Designing a minibinder against 2-amino-4-hydroxy-6-hydroxymethyldihydropteridine pyrophosphokinase

Target, from Alphaproteobacteria: MIIIAIGSNSISADYESSIEACEASIKMMLNQRITLVDKSSWYESVPVPISGQPNFINGVISINTNLKSYDLLLKLQAIETQMGRIRSIKNADRIIDLDLIAYNDEIIETDLLTLPHPRVVERAFVLLPISELIPEWRHPLTNLSINTMLERVKGQKIAKI

Starting binder: GWKKDFKEAAKAMLSGKMPKKEAEKVVEKLFKKFMGEDDAIEFIRALEKLMYEYLRLQKRLAQ

Backbone model:
């Protein structure tokens, strides 16, 4: 399983909603020798405090590709940049986040790539969509089940759209 | 705290004698026992690092 997490909490001139931006990122991946296998529902969390800011929109996809894990990461970063993420600016506005969560059972810890993603166990907005899409998924390093990891983060507010 | 139980688990896991499935169960037991602790980020990082070091040890012992 190759799993990519998709997120957005801003709107640009090119997209009317965060969901539209997320869907556009998937289309851009298909132009990069990436085949979509399956896609979760979109999920939403409310900013705290409530202030009129856009909610966070999150989802996950599973994909097939002949790209190696690092080359896939570079493609994802290129799409983020094309969609308006500026990596050189601290707290820069970004339309889209694309995170490589897992590349099969690869365990990698380098300066440029960490697999499985180092924060997945902390994030209900990744784990809950994974639980929808791949309920039998186990963390490649710890072998923890998705349900076990979800128990730890069940206090995080998130809802399926 | 989790640190005392973690130290004991690490000693057992890194002894070179523990099979992988047993090591995975040790990690699961620690995770479930301490998942509600305030230092959750430090704990999770330590747990992942322990399993990573266990796997590196197993790889060396297999060579």
């Amino acid at each position: 399983m190759i799993i990519i997490a998709i997120g957005s909490n801003s709107i640009s001139a090119d997209y009317e909603s965060s969901i539209e931006a997320c869907e556009a990122s998937i289309k851009m991946m298909l132009n990069q020798r990436i085949t979509l296998v399956d896609k979760s529902s979109w999920y939403e969390s409310v900013p705290v405090p409530i202030s009129g800011q856009p909610n966070f929109i999150n989802g996950v996809i599973s994909i097939n590709t002949n790209l190696k894990s690092y080359d896939l990461l570079l493609k994802l970063q290129a799409i983020e940049t094309q969609m308006g993420r500026i990596r050189s600016i601290k707290n820069a506005d970004r339309i889209i986040d694309l995170d490589l969560i897992a590349y099969n059972d690869e365990i990698i810890e380098t300066d440029l790539l960490t697999l499985p993603h180092p924060r997945v166990v902390e994030r209900a907005f990744v784990l809950l969509p994974i639980s929808e899409l791949i309920p039998e998924w186990r963390h490649p390093l710890t072998n923890l089940s998705i349900n076990t990891m979800l128990e730890r983060v069940k206090g995080q507010k998130i809802a399926k759209i | 705290g989790w640190k005392k139980d973690f130290k004991e688990a690490a000693k057992a896991m890194l002894s070179g004698k523990m099979p992988k499935k047993e090591a995975e169960k040790v990690v699961e037991k620690l995770f479930k026992k301490f998942m509600g602790e305030d230092d959750a980020i430090e704990f999770i990082r330590a747990l992942e690092k322990l399993m990573y070091e266990y796997l590196r040890l197993q790889k060396r012992l297999a060579q």

All structures and binding effects here were predicted by computation, and none was measured.

1. The first variant combined E28D, F31L and E48R. In binder helix 2, Glu28 touched target Leu144, and Phe31 sat among target Val121, Leu144, Thr148, Met149 and Arg152. Glu48, in helix 3, touched target Leu141. Together, the swaps badly hurt predicted binding. No reliable bound structure emerged, and no single swap could be blamed.

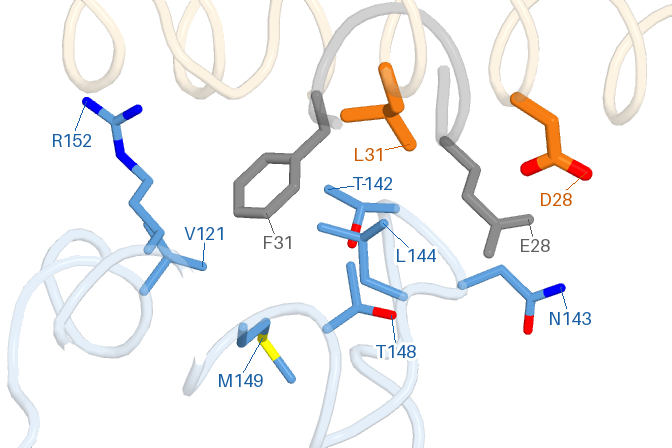
F31L and E28D near target Val121, Leu144 and Met149, with old side chains gray, new ones orange and target residues blue. Each close-up shows one of several predicted models, with close polar atoms joined by dashes; some don't hold up in repeat predictions, and the text doesn't count them.

2. Let's talk about F31M, which replaced only the ring nestled between target Val121, Leu144 and Met149. It was predicted to hurt binding severely. The binder could not be placed with confidence, suggesting that this largely hydrophobic patch needed a broad, rigid ring more than a flexible chain.

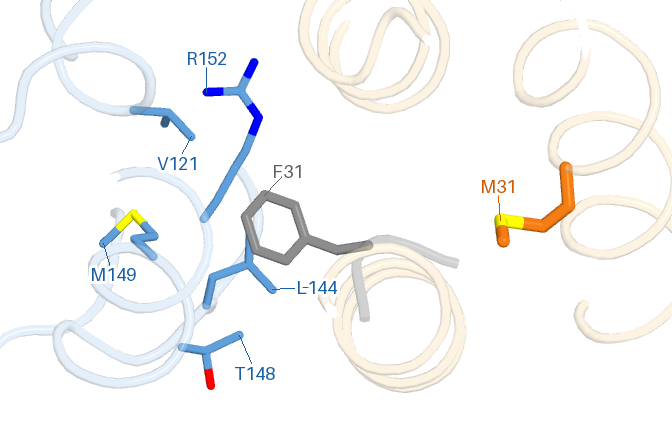
F31M laid onto the earlier pose, with target Val121, Leu144 and Met149.

3. V27N, F31R and K32H all changed helix 2, where Val27 touched target Thr142, Phe31 occupied the hydrophobic patch and Lys32 met target Thr148. This variant was predicted to bind far less strongly. Its position was uncertain. Burying arginine's charge may have been costly, though the other swaps could have contributed.

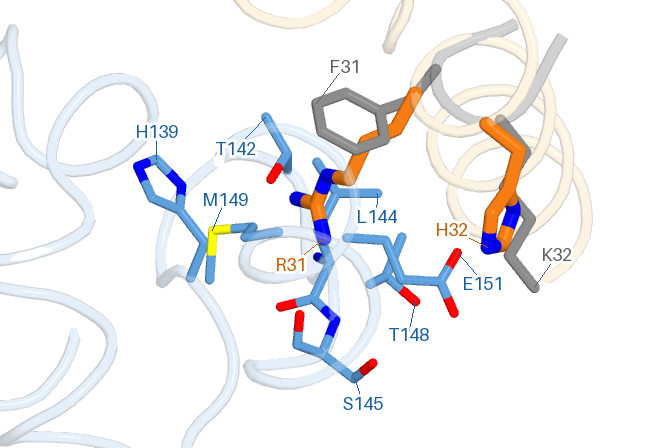
F31R and K32H laid onto the earlier pose, near target Leu144, Thr148 and Met149.

4. Next came K32H, R45L and Y52N. Lys32 touched target Thr148. In helix 3, Arg45 formed a salt bridge with target Glu122 near the like-charged target Arg119, and Tyr52 rested on target Ile107. The modelled variant engaged the target much less strongly than the starting design. No convincing complex formed, possibly because both the salt bridge and the ring were removed.

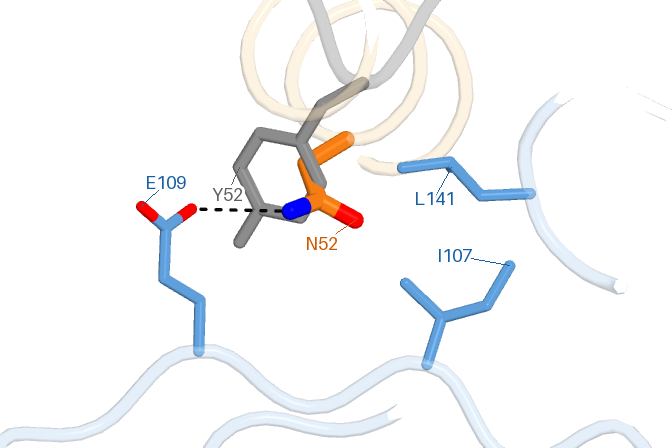
Y52N beside target Ile107, Glu109 and Leu141.

5. D5E, G36F and E48M came together. Asp5 in helix 1 and Gly36 in the loop after helix 2 had no lasting target contacts, while Glu48 touched target Leu141. Judged against the starting design, this variant's predicted hold was far firmer, and it became the best design so far.

Glu5 still made no steady contact, but Phe36 lay against target Glu151 and Arg152, and Met48 reached target Val121, Leu141 and Thr142. Binder Ile41 picked up target Glu122, Arg45 now touched target Arg119, and Tyr52 hydrogen-bonded to the target's Leu115 backbone, while Glu24 lost its hydrogen bond to target Asn143. The added ring and the removal of a charge from hydrophobic surroundings both plausibly helped, but neither was tested alone.

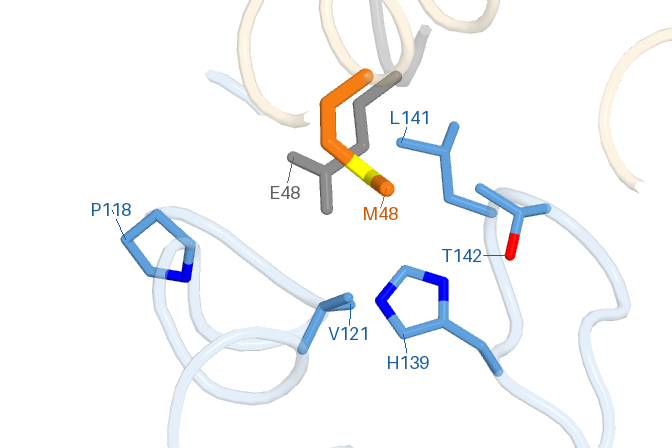
E48M among target Val121, Leu141 and Thr142.

6. F36M, R45W and M48I replaced the ring on target Glu151 and Arg152, the salt bridge to target Glu122, and the methionine spanning target Val121, Leu141 and Thr142. Versus the best design so far, this was predicted to be much the weaker binder. Met36 retained only target Arg152, Ile48 only Leu141, and Trp45 touched Pro118 instead. Thinner packing and the missing bridge probably shared the blame.

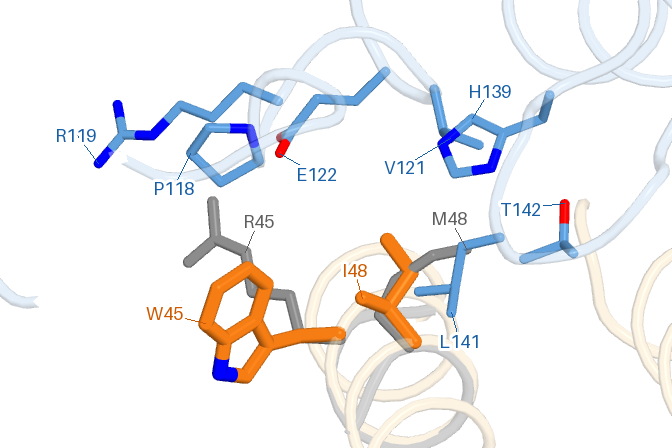
M48I and R45W near target Pro118, Glu122 and Leu141.

7. E28V, M35Y and R45Y removed Glu28 from target Leu144 and Arg45 from target Glu122. They also replaced loop residue Met35, which touched target Glu151 and Arg152 and made a backbone hydrogen bond with the latter. The combination greatly hurt computed binding. The binder docked differently: Tyr35 met target Arg85, Tyr45 met target Asp71, Leu74 and Lys75, and Val28 had no stable partner. The swaps apparently undermined the original fit.

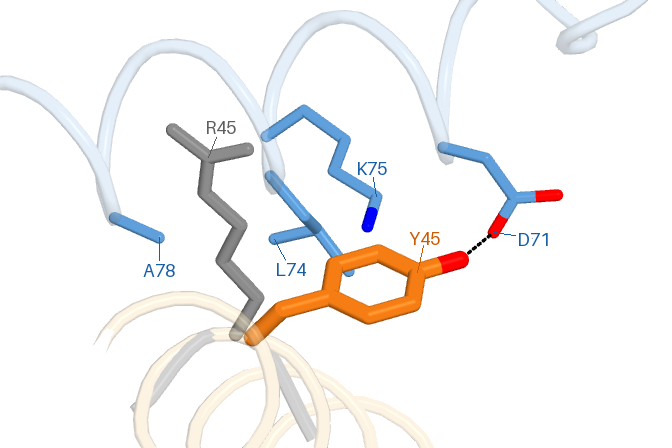
R45Y with the old binder laid onto the new pose, near target Asp71, Leu74 and Lys75.

8. Consider M35S, which shortened the loop side chain lying across target Glu151 and Arg152. It was expected to hurt binding greatly. Ser35 kept its contact and backbone hydrogen bond with target Arg152 but lost Glu151. Methionine's long nonpolar chain likely covered surface that serine could not.

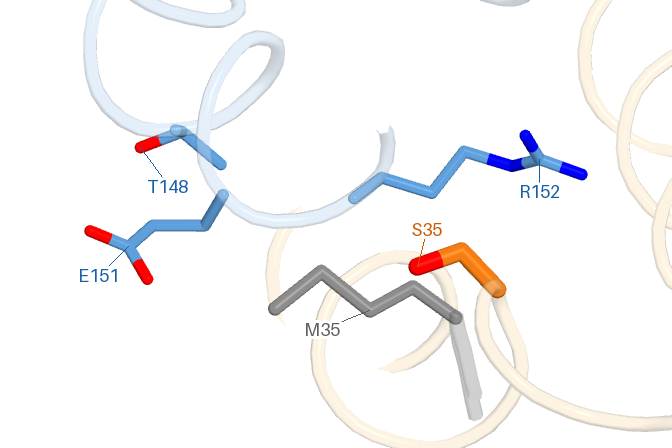
M35S beside target Glu151 and Arg152.

9. Y52R replaced a tyrosine that by now touched target Ile107, Glu109 and Leu141 and hydrogen-bonded to the Leu115 backbone. The variant was predicted to bind more strongly and became the best design so far. Arg52 gave up target Ile107 but kept the rest and added a hydrogen bond to the Ile108 backbone. Its long reach and multiple donors probably suited these backbone carbonyls, with the acidic target Glu109 nearby.

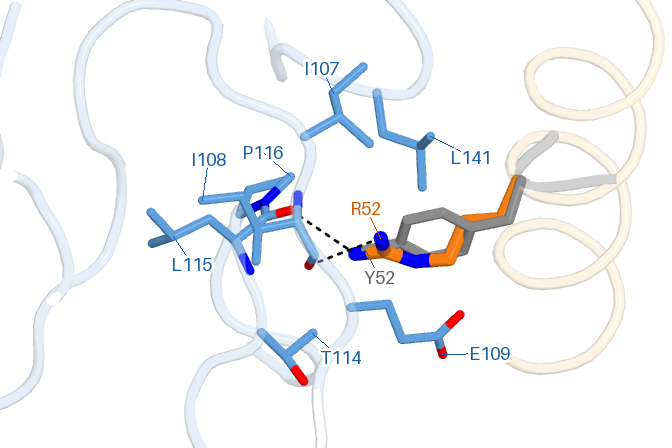
Y52R near target Ile108, Glu109 and Leu115.

10. V27Q, I44E and L55Q made hydrophobic positions polar. Val27 touched target Thr142, while in helix 3 Ile44 touched target Val121 and Arg152, and Leu55 touched target Ile107. In the prediction, this variant engaged the target far less strongly than the best design so far. No dependable placement was found. Lost nonpolar packing seemed likely, including a charge placed beside target Val121.

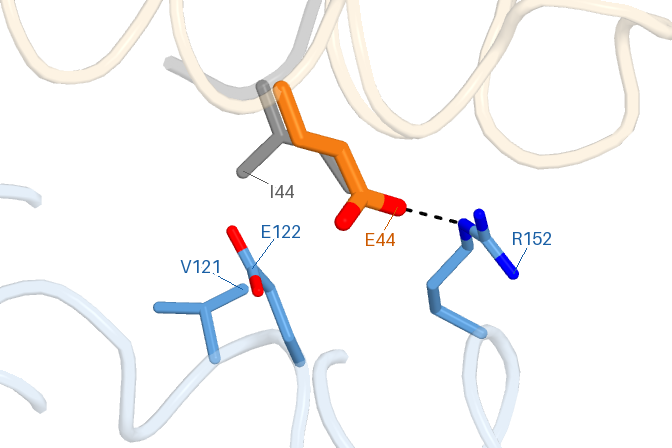
I44E near target Val121, Glu122 and Arg152.

11. E24Y replaced a helix 2 glutamate resting on target Asn143. Judged against the best design so far, the predicted hold was about the same, so the swap was not kept. Tyr24 touched target Thr142 as well as Asn143, but binder Phe31 lost target Arg152 and Leu55 lost target Ile107. The gain and losses may have cancelled.

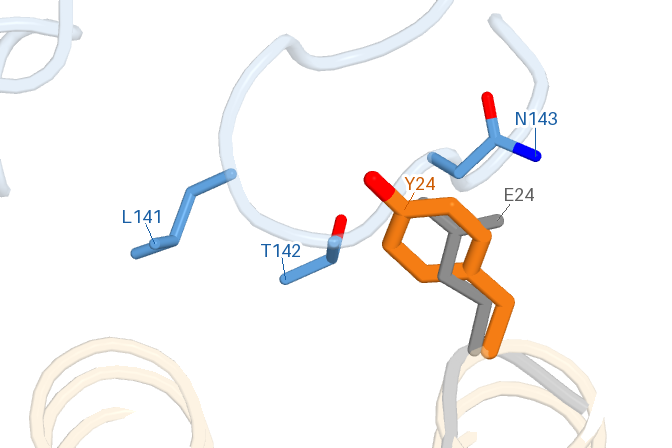
E24Y beside target Thr142 and Asn143.

12. E28Q neutralized the glutamate against target Leu144. Versus the best design so far, this was predicted to be the weaker binder. Gln28 kept that contact and hydrogen-bonded to the target backbone at Thr142 and Asn143. Binder Arg52 gained a bond to target Pro116's backbone but slipped off Glu109, and Ile44 lost target Val121. Perhaps the new bonds came at the expense of helix 3's fit.

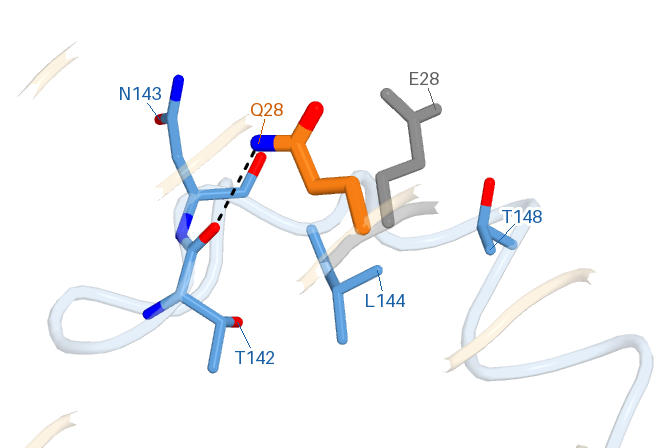
E28Q near target Thr142, Asn143 and Leu144.

13. V27F, K32R and F36Y enlarged Val27 on target Thr142, Lys32 on target Thr148, and Phe36 on target Glu151 and Arg152. When evaluated, the swaps sharply hurt predicted binding. The complex was too uncertain to read contacts from. Crowding at position 27 was one possible cause.

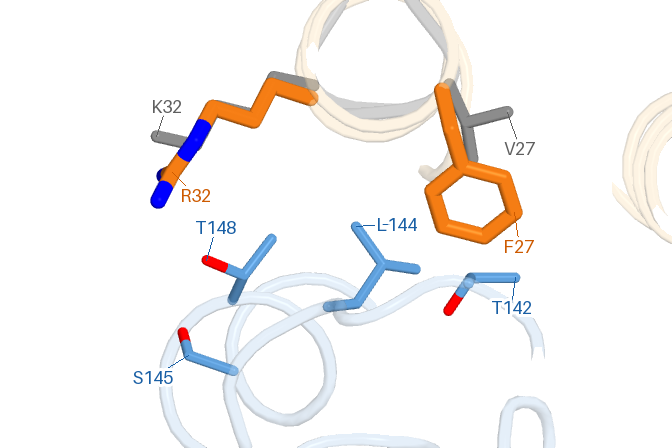
V27F and K32R laid onto the earlier pose, near target Thr142 and Thr148.

14. Take R52N, which shortened the arginine bonded to the target backbone at Ile108 and Leu115. It was predicted to hurt binding badly. Asn52 hydrogen-bonded only to target Glu109. Binder Arg45, Met48 and Leu55 also lost their packing with target Arg119, Thr142 and Ile107, respectively. Asparagine was probably too short to reach the backbone that both tyrosine and arginine had reached.

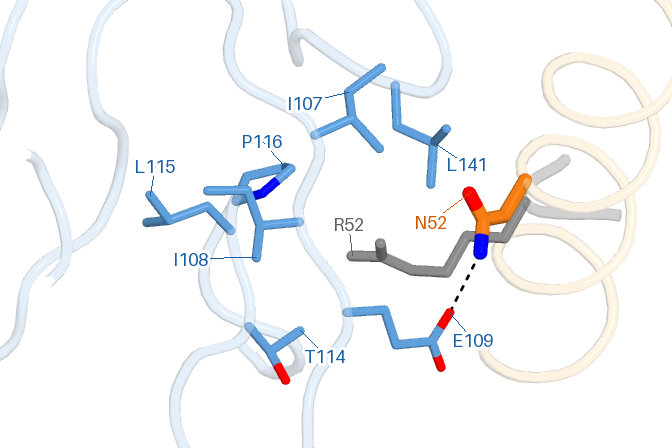
R52N near target Ile108, Glu109 and Leu115.

15. F36T replaced only the loop ring covering target Glu151 and Arg152. The variant was expected to bind far less strongly. It yielded no trustworthy bound arrangement. Threonine likely offered too little surface for those long side chains, which supported a role for Phe36 in variant 5's gain.

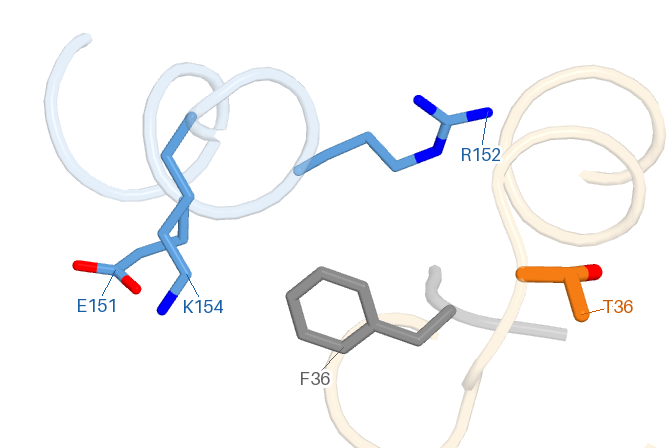
F36T laid onto the earlier pose, near target Glu151 and Arg152.

16. E24P, F36W and I41M changed Glu24 on target Asn143, Phe36 on target Glu151 and Arg152, and helix 3's Ile41 on target Glu122. The computed variant engaged the target much less strongly than the best design so far. Yet each position kept its partners, with Trp36 adding target Lys154 and Met41 adding target Arg152, and only binder Arg45's packing with target Arg119 was lost. The contacts did not explain the drop, although proline may have strained helix 2.

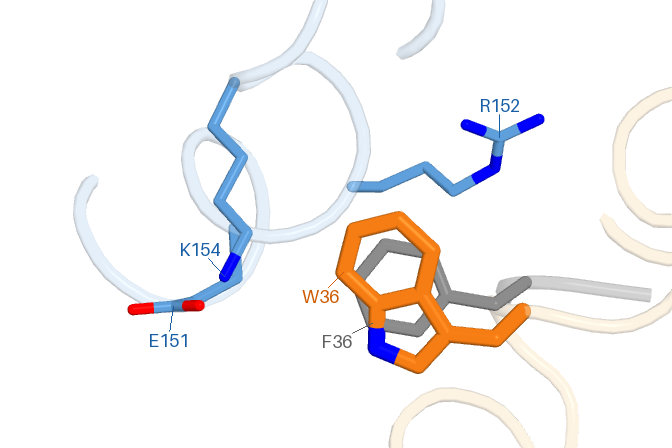
F36W beside target Glu151, Arg152 and Lys154.

17. F31I put a branched side chain in place of the ring among target Val121, Leu144, Thr148, Met149 and Arg152. Judged against the best design so far, its predicted hold was far looser. The binder found no credible position. As with methionine, hydrophobicity without the ring's size and shape seemed insufficient.

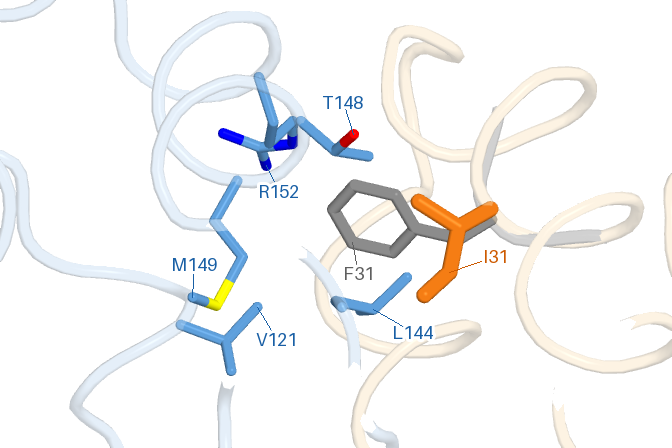
F31I laid onto the earlier pose, with target Val121, Leu144 and Met149.

18. E28Q, K32Q and R45S neutralized Glu28 on target Leu144, Lys32 on target Thr148, and Arg45, the partner of target Glu122. Versus the best design so far, this was predicted to be a far weaker binder. Gln28 repeated its backbone bonds and Gln32 kept target Thr148, but Ser45 made no lasting contact. Binder Ile41 lost target Glu122 and Ile44 lost target Val121. The drop exceeded that of E28Q alone, plausibly because of the missing salt bridge, though K32Q was not ruled out.

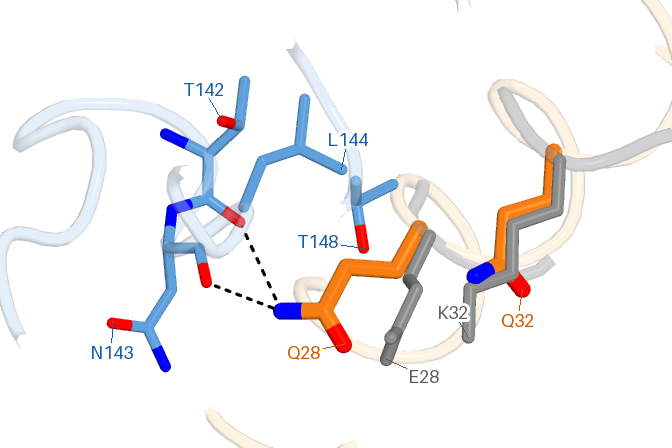
E28Q and K32Q near target Asn143, Leu144 and Thr148.

The best design overall was variant 9, carrying D5E, G36F, E48M and Y52R. It had a confidently modelled interface and was predicted to bind far better than the starting design.

Final binder: GWKKEFKEAAKAMLSGKMPKKEAEKVVEKLFKKFMFEDDAIEFIRALMKLMREYLRLQKRLAQ

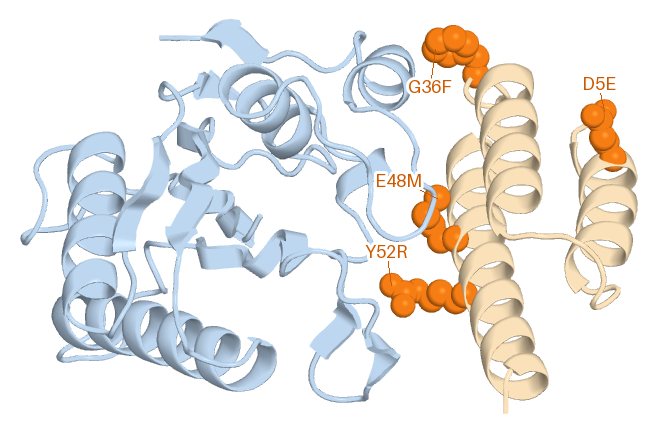
The final complex, with the target pale blue, the binder pale orange and side chains that differ from the start as orange spheres.

The predictions favored a binder with phenylalanine at 31, filling the target patch around Val121, Leu144 and Met149, and with Met35 and Phe36 covering target Glu151 and Arg152. At 52 they favored a long hydrogen-bond donor, arginine over tyrosine, reaching the target backbone at Ile108 and Leu115.

Evidence from combined swaps was less direct, but it favored Met48 against target Val121 and Leu141, Arg45 paired with target Glu122, and nonpolar side chains at 27, 44 and 55. Binder Arg56 also formed a salt bridge with target Glu109 in the final model, though it was never varied. Position 24 tolerated tyrosine.

The predictions argued against losing the ring at 31, putting small polar residues at 35, 36 or 52, and trading Glu28 for glutamine. Extra contacts alone did not ensure better predicted binding, particularly when packing slipped elsewhere.